Mutating a nanobody against a bacterial DUF4440 protein

The target is a bacterial DUF4440 domain-containing protein.

Target sequence: MELTQYTDEQLWEIGNALMDNLMQASTEIDHQSHVQDFTQRLSDIVQPEYFERVVKKYQQEKGLFTARTPVDIFRRESSVAFVWKQGFSLAKGEFVAEMVMMKVDGRWLVDHAAVF

Starting nanobody, with residues numbered sequentially along the chain: QVQLVESGGALVQPGGSLRLSCAASGFTFGIVYSRWYRQAPGKEREWVAAIAGEIGQTTYEDSVKGRFTISRDDARNTVYLQMNSLKPEDTAVYYCAAIARYKGLGGYQRQYKKHWGQGTQVTVSS

Structure prediction before any mutation:
């Protein structure tokens, strides 16, 4: 994998697209769309029952995702990590949204995603 | 005011091919993802294929991998589903959906709306 061929702007465009999808699918409680671009490892962790439990809990406690503002990008040898500030409709303050992506067999896949 | 119009549904024989189109109009924002769903009689709507906005990455449901291809033509604001080696099990109403991004005043809010087409019937029967 050759990350050096990508500019930061290109990596942000890819990462934002993956994150936009998985977060909108989370809002809709749509597991199939949520994991569509996950690595097998992450898909094995984020099973439908676990996904529904996590989503219903945060929506009940914090509401829906609001603004997501880029913070920084971190290049690893074979993956890229992203950090955003994330808001919620029913909670005060700023939360951390993070995601790691890697290219597997010509596809960009999400290997980690979390909001805290 | 975004509108999605599917076309290309038809009756075809098993083993045949068909190309569906989904033309988008009435928007000035970027499309984040375009998807095809299908719904067979008496069943829930199921996800079939997706293409990421401008980066072009595609993903397919297992039963259609290798037979169906999703693509887009940015100049025509149209997404396609090329369906080859069709089977009776592919009989369904096919819906296209798009997630469009809206940037609010000041550029700090991201709002998303999912838009659906009205569907186009595909029937695979001898």
């Amino acid at each position: 994998m050759e990350l050096t061929q990508y500019t930061d702007e290109q990596l942000w465009e890819i990462g934002n697209a993956l994150m936009d999808n998985l977060m909108q699918a989370s809002t809709e409680i749509d597991h199939q769309s949520h994991v569509q671009d996950f690595t097998q490892r992450l898909s094995d962790i984020v099973q439908p029952e676990y996904f529904e439990r996590v989503v219903k809990k945060y929506q009940q406690e914090k509401g829906l995702f609001t603004a997501r503002t880029p913070v920084d990008i971190f290049r690893r040898e074979s993956s890229v990590a992203f950090v955003w500030k994330q808001g919620f409709s029913l909670a005060k303050g700023e939360f951390v949204a993070e995601m790691v992506m890697m290219k597997v067999d010509g596809r960009w896949l999400v290997d980690h995603a979390a909001v805290f | 005011q975004v509108q999605l119009v599917e076309s290309g549904g038809a009756l075809v024989q098993p083993g045949g091919s068909l190309r569906l189109s989904c033309a988008a109009s009435g928007f000035t924002f970027g499309i984040v993802y375009s998807r095809w769903y299908r719904q067979a009689p008496g069943k829930e709507r199921e996800w079939v294929a997706a293409i990421a906005g401008e980066i072009g990455q595609t993903t397919y449901e297992d039963s259609v991998k290798g037979r169906f291809t999703i693509s887009r033509d940015d100049a025509r604001n149209t997404v396609y589903l090329q369906m080859n080696s069709l089977k009776p099990e592919d009989t369904a109403v096919y819906y296209c959906a798009a997630i469009a991004r809206y940037k609010g005043l000041g550029g700090y809010q991201r709002q998303y709306k999912k838009h659906w087409g009205q569907g186009t019937q595909v029937t695979v029967s001898s």

All structures and binding effects here come from computation, not from measurement.

Problem: Is Q57D a mutation I'd regret ordering, binding-wise?

Solution: Probably; predicted binding gets worse. Gln57, in the binder's CDR2 loop, packs against target Arg107 and Trp108 and hydrogen bonds to Asp37 and the Trp108 backbone. The variant has no reliable pose, but aspartate would plausibly remove a hydrogen bond donor and repel Asp37. Gln57 stays.

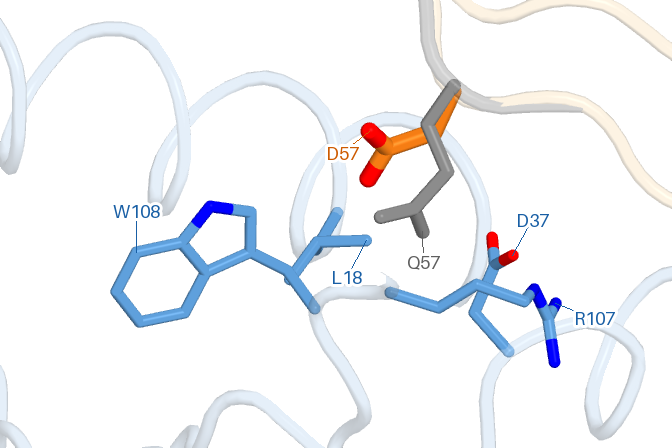
Q57D overlaid on the earlier pose, with the old side chain gray, the new one orange, and target Leu18, Asp37, Arg107 and Trp108 blue. Dashes in these pictures mark polar contacts in a single prediction; the text goes by what most predictions agree on, which may be fewer bonds.

Problem: Following Y33F, how does the binder compare with the starting design?

Solution: It is predicted to bind worse. Binder Tyr33, in CDR1, rests against target Asn21 and Gln36 and hydrogen bonds to Asp37. Phenylalanine keeps the ring but lacks the hydroxyl, which suggests that this bond matters, although the variant's contacts are uncertain. Tyrosine is retained.

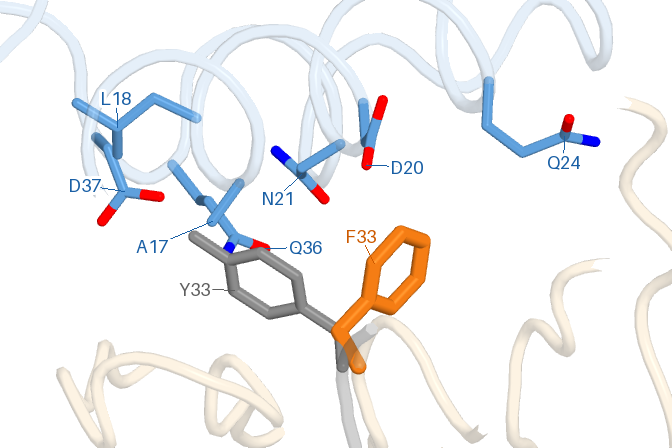
Y33F among target residues including Asn21, Gln36 and Asp37.

Problem: What is the verdict on V32M+Y33S+K114R?

Solution: Detrimental, by prediction, so all three are dropped. Beforehand, binder Val32 touches target Asp20, and binder Lys114, in CDR3, forms a salt bridge with target Glu28. Serine at 33 gives up tyrosine's ring and reach, a possible cause, but with no dependable pose and three mutations at once, the blame can't be assigned.

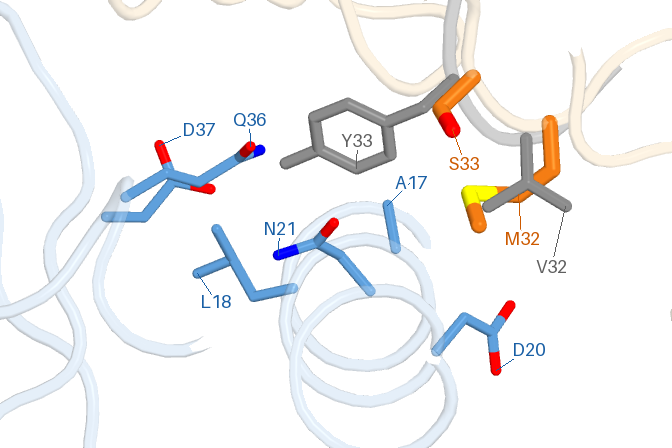
V32M+Y33S near target Asp20, Asn21, Gln36 and Asp37.

Problem: Would R35S+I55Y+R101H disrupt binding to the target?

Solution: Yes, modelled binding weakens, and the starting design stands. Binder Arg35 hydrogen bonds to target Asn21 and Gln36, binder Ile55 lies against target Ile14, and binder Arg101 has no steady partner. Serine may be too short for those bonds, or tyrosine too bulky beside Ile14, but the variant can't be placed well enough to tell.

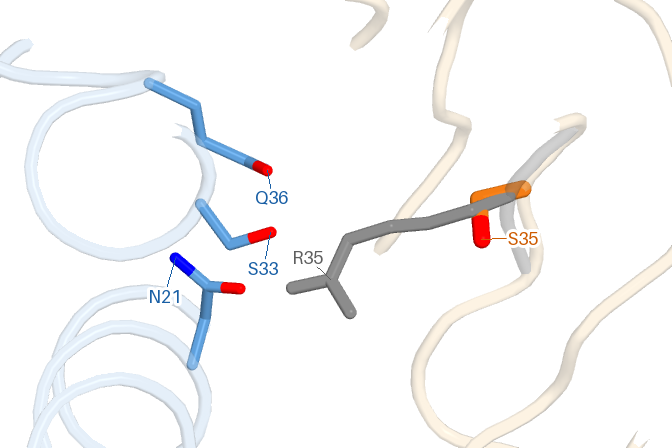
R35S overlaid on the earlier pose, with target Asn21, Ser33 and Gln36.

Problem: Would I regret ordering R35N+A50N?

Solution: Probably; binding is expected to decline, and neither mutation is kept. Asparagine at binder position 35 is neutral and shorter than arginine, so it may miss target Asn21 and Gln36. Binder Ala50 only grazes Gln36, and a larger side chain could crowd it. No trustworthy pose emerges to test either idea.

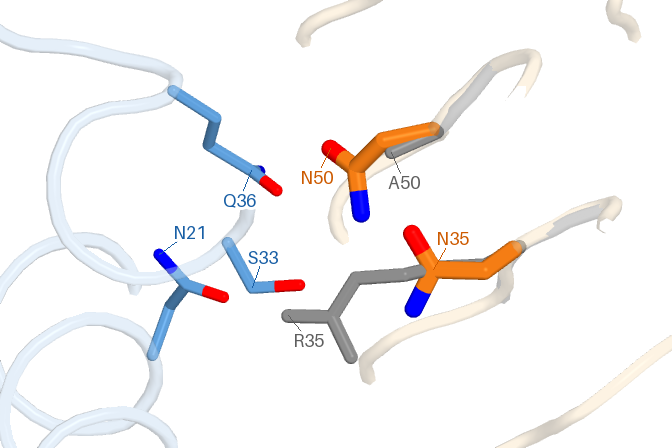
R35N+A50N overlaid on the earlier pose, with target Asn21, Ser33 and Gln36.

Problem: After K114S, how does binding compare with the best design so far?

Solution: Predicted binding is far better, and K114S is carried forward. The salt bridge to target Glu28 becomes a hydrogen bond. Binder Tyr33, Arg35 and Trp47 gain contacts with target Ala17, Ser33 and Gln32, respectively. Binder Arg110 loses its salt bridge to target Asp20, but also its closeness to the like-charged Arg68. The smaller side chain may let the whole nanobody settle more comfortably.

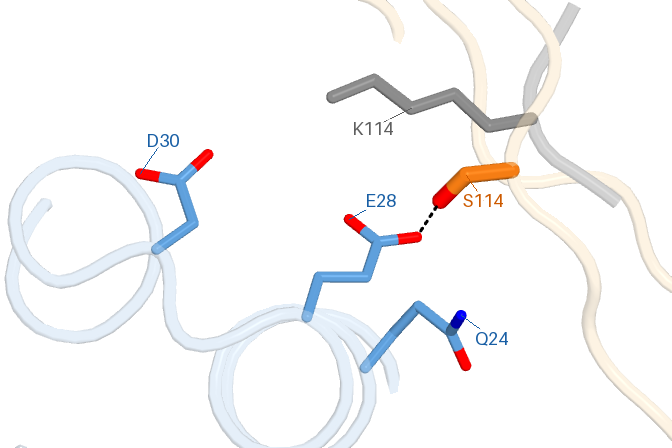
K114S with target Gln24, Glu28 and Asp30.

Problem: What is the verdict on R35T+T59F?

Solution: Strongly detrimental in the prediction, so the pair is discarded. Going in, binder Arg35 hydrogen bonds to target Asn21 and Ser33, while binder Thr59 sits against target Gln36 and bonds to Asp37 and Arg107. Threonine lacks arginine's reach, and a phenylalanine side chain can't replace Thr59's bonds. Either could matter; the new pose is unresolved.

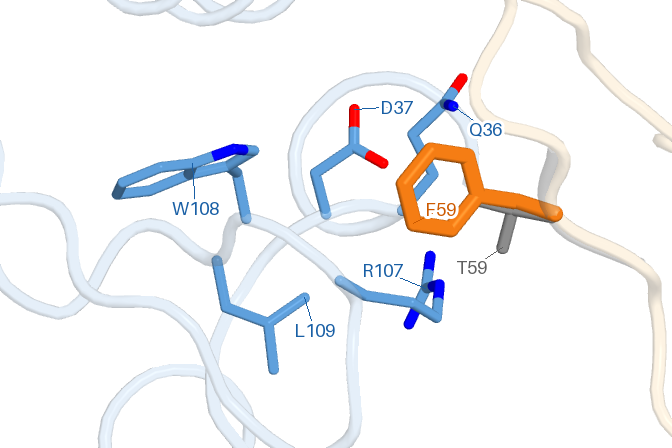
T59F overlaid on the earlier pose, near target Gln36, Asp37 and Arg107.

Problem: Would V32S disrupt binding?

Solution: No, computed binding looks about the same. Binder Ser32 keeps valine's contact with target Asp20 and adds a hydrogen bond to it. Changes elsewhere may cancel this gain: binder Tyr112 meets target Phe65, for example, but binder Arg35 loses its bond to target Ser33. With no clear advantage, Val32 stays.

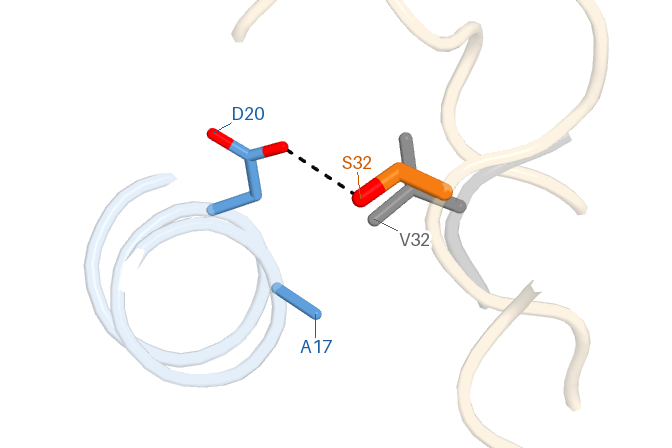
V32S with target Ala17 and Asp20.

Problem: Is R35K+A52I+R110L an order I'd regret?

Solution: Probably; predicted binding is far worse, and the set is rejected. Binder Lys35 keeps the hydrogen bonds to target Asn21 and Ser33, though not the packing against Ser33. Binder positions 52 and 110 begin without steady contacts; now Ile52 brushes target Ala17 and Leu18, and Leu110 brushes target Arg68. These contacts don't explain so large a drop.

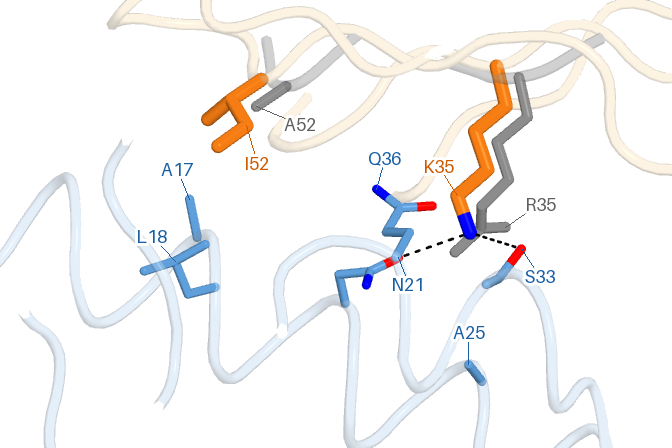
R35K+A52I near target Ala17, Leu18, Asn21 and Ser33.

Problem: Following R35K+R110L, how does the binder compare with the best design so far?

Solution: It is predicted to bind better, and both mutations are kept. Binder Lys35 again bonds to target Asn21 and Ser33, while Leu110 has no steady contact. Binder Arg101 gains a salt bridge to target Asp20, and binder Trp47 and Ile99 reach target Gln36 and Asn21, respectively, although some other contacts fade. Neither mutation can be credited alone. The previous round differs only by A52I, which makes that mutation costly in this background.

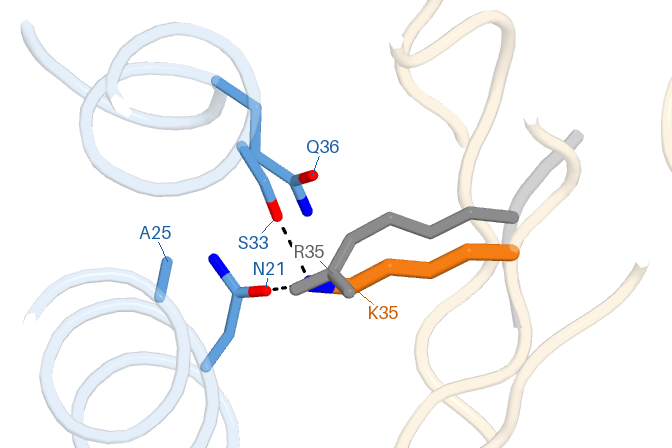
R35K with target Asn21, Ala25, Ser33 and Gln36.

Problem: What is the verdict on S34M+A52I+G53I?

Solution: Beneficial, as computed, and all three join the design. None of these binder positions has a steady target contact beforehand. Afterward, Met34 and Ile53 still have none, and Ile52 only skims target Ala17, Leu18 and Asp37, so contacts don't account for the gain. Since A52I hurts without these companions, they may reshape or support CDR2 in a way that accommodates it.

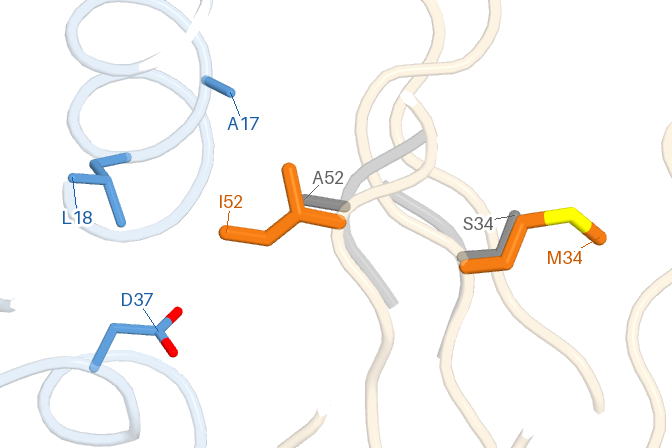
S34M+A52I with target Ala17, Leu18 and Asp37.

Problem: Would T58R+R101Y disrupt binding?

Solution: Yes, predicted binding suffers, and the pair is dropped. Binder position 58 makes only glancing contact with target Arg107 either way. At binder position 101, tyrosine trades the salt bridge with target Asp20 for a hydrogen bond and packing, while binder Gln111 loses contact with target Ala67. Asp20 may prefer a charged partner here, though placing Arg58 near another arginine could also contribute.

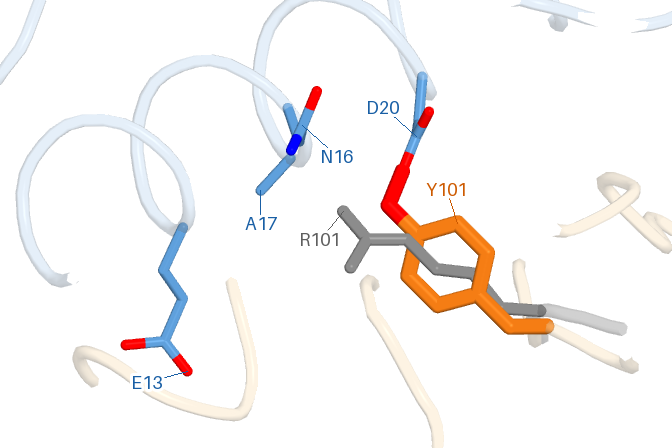
R101Y with target Glu13, Asn16, Ala17 and Asp20.

Problem: Would I regret ordering Y33K+T58S+T59S?

Solution: Probably; modelled binding is far worse, so none is adopted. Binder Ser59 preserves the bonds to target Asp37 and Arg107, and binder Ser58 bonds to Arg107 through its backbone. Binder Lys33 bonds to target Asn21 and Gln36 but gives up tyrosine's contacts with Ala17 and Asp37, and binder Lys35 loses its bond to Asn21. Losing Tyr33 is a likely contributor, consistent with Y33F, though this round doesn't isolate it.

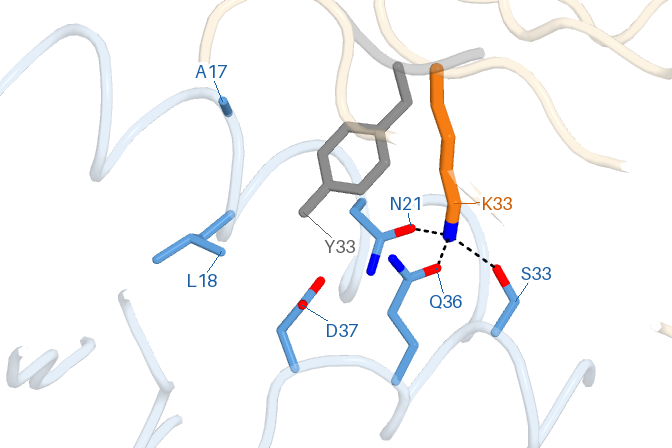
Y33K near target Ala17, Asn21, Gln36 and Asp37.

Problem: With I99N+R101N, how does the binder measure up to the best design so far?

Solution: It is expected to bind far worse and is set aside. Binder Ile99 packs against target Asn21 and Gln24, and binder Arg101 pairs with target Asp20; the asparagines hardly reach those partners. Binder Leu110, which by now touches target Asn16 and shares a backbone hydrogen bond with Arg68, loses both contacts. Removing nonpolar bulk and charge together seems to loosen CDR3.

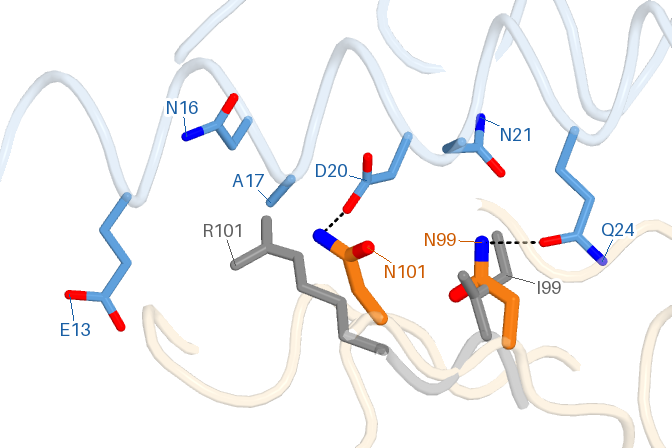
I99N+R101N near target Asp20, Asn21 and Gln24.

Problem: What is the verdict on K113G+S114D?

Solution: Detrimental to predicted binding, so neither is kept. Binder Lys113 lightly touches target Gln24, and binder Ser114 hydrogen bonds to Gln24 and Glu28. Neither replacement holds a steady contact, and binder Leu110 trades its Asn16 contact and Arg68 backbone bond on the target for packing against Gln24. Aspartate probably repels Glu28, and glycine may make the loop floppier.

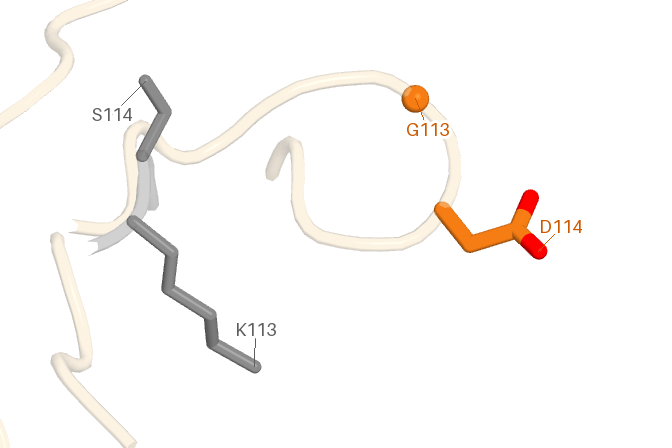
K113G+S114D with the old binder overlaid on the new pose and no target residue close enough to draw.

Problem: Would K35Y+I55W+Q111I disrupt binding?

Solution: Yes, the predicted loss is large, and the design stays as it is. The mutations replace binder Lys35, bonded to target Asn21 and Ser33, along with binder Ile55 and Gln111, which rest against target Ile14 and Ala67, respectively. The bulky aromatic rings may not fit, but without a credible pose that remains an inference.

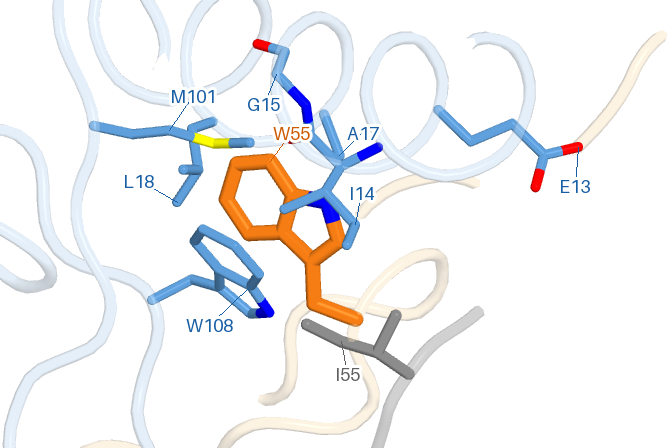
I55W overlaid on the earlier pose, near target Ile14, Leu18 and Trp108.

The best design overall carries S34M+R35K+A52I+G53I+R110L+K114S. It is predicted to bind far better than the start, and its interface is modelled with confidence.

Final sequence: QVQLVESGGALVQPGGSLRLSCAASGFTFGIVYMKWYRQAPGKEREWVAAIIIEIGQTTYEDSVKGRFTISRDDARNTVYLQMNSLKPEDTAVYYCAAIARYKGLGGYQLQYKSHWGQGTQVTVSS

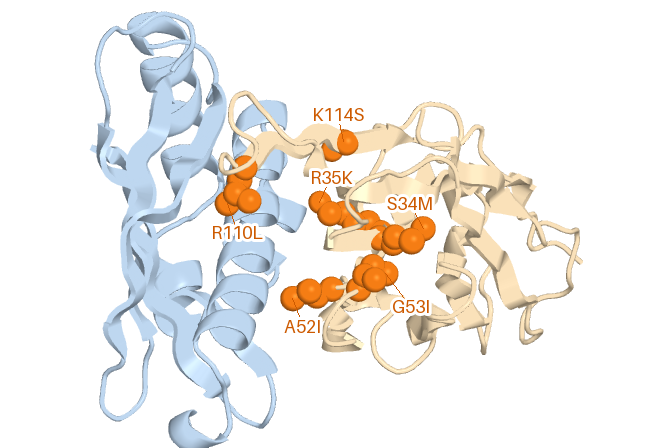
The final complex, with the target pale blue, the binder pale orange, and side chains that differ from the start as orange spheres.

For this target, the predictions favor hydrogen bond donors of suitable reach facing a polar, acidic surface. Binder Tyr33 and Thr59 offer hydroxyls to target Asp37, a long, positive side chain at binder position 35 reaches target Asn21 and Ser33, and the binder's neutral Gln57 lies against target Arg107 and Trp108. In CDR3, they favor arginine at 101 opposite target Asp20 and, most clearly, a small, neutral serine at 114 beside target Gln24 and Glu28.

Medium-sized nonpolar side chains supply packing, with binder Ile55 against target Ile14 and binder Ile99 against target Asn21 and Gln24, although the evidence at positions 35, 55, 59, 99 and 101 comes only from combined mutations.

The predictions argue against placing acidic residues beside target Asp37 or Glu28, removing the hydroxyl of binder Tyr33, and using combinations that put short, neutral residues at binder position 35 or aromatic rings at 35, 55 or 59. They also favor judging mutations in context: isoleucine at binder position 52 is costly in one design and part of a predicted improvement in another.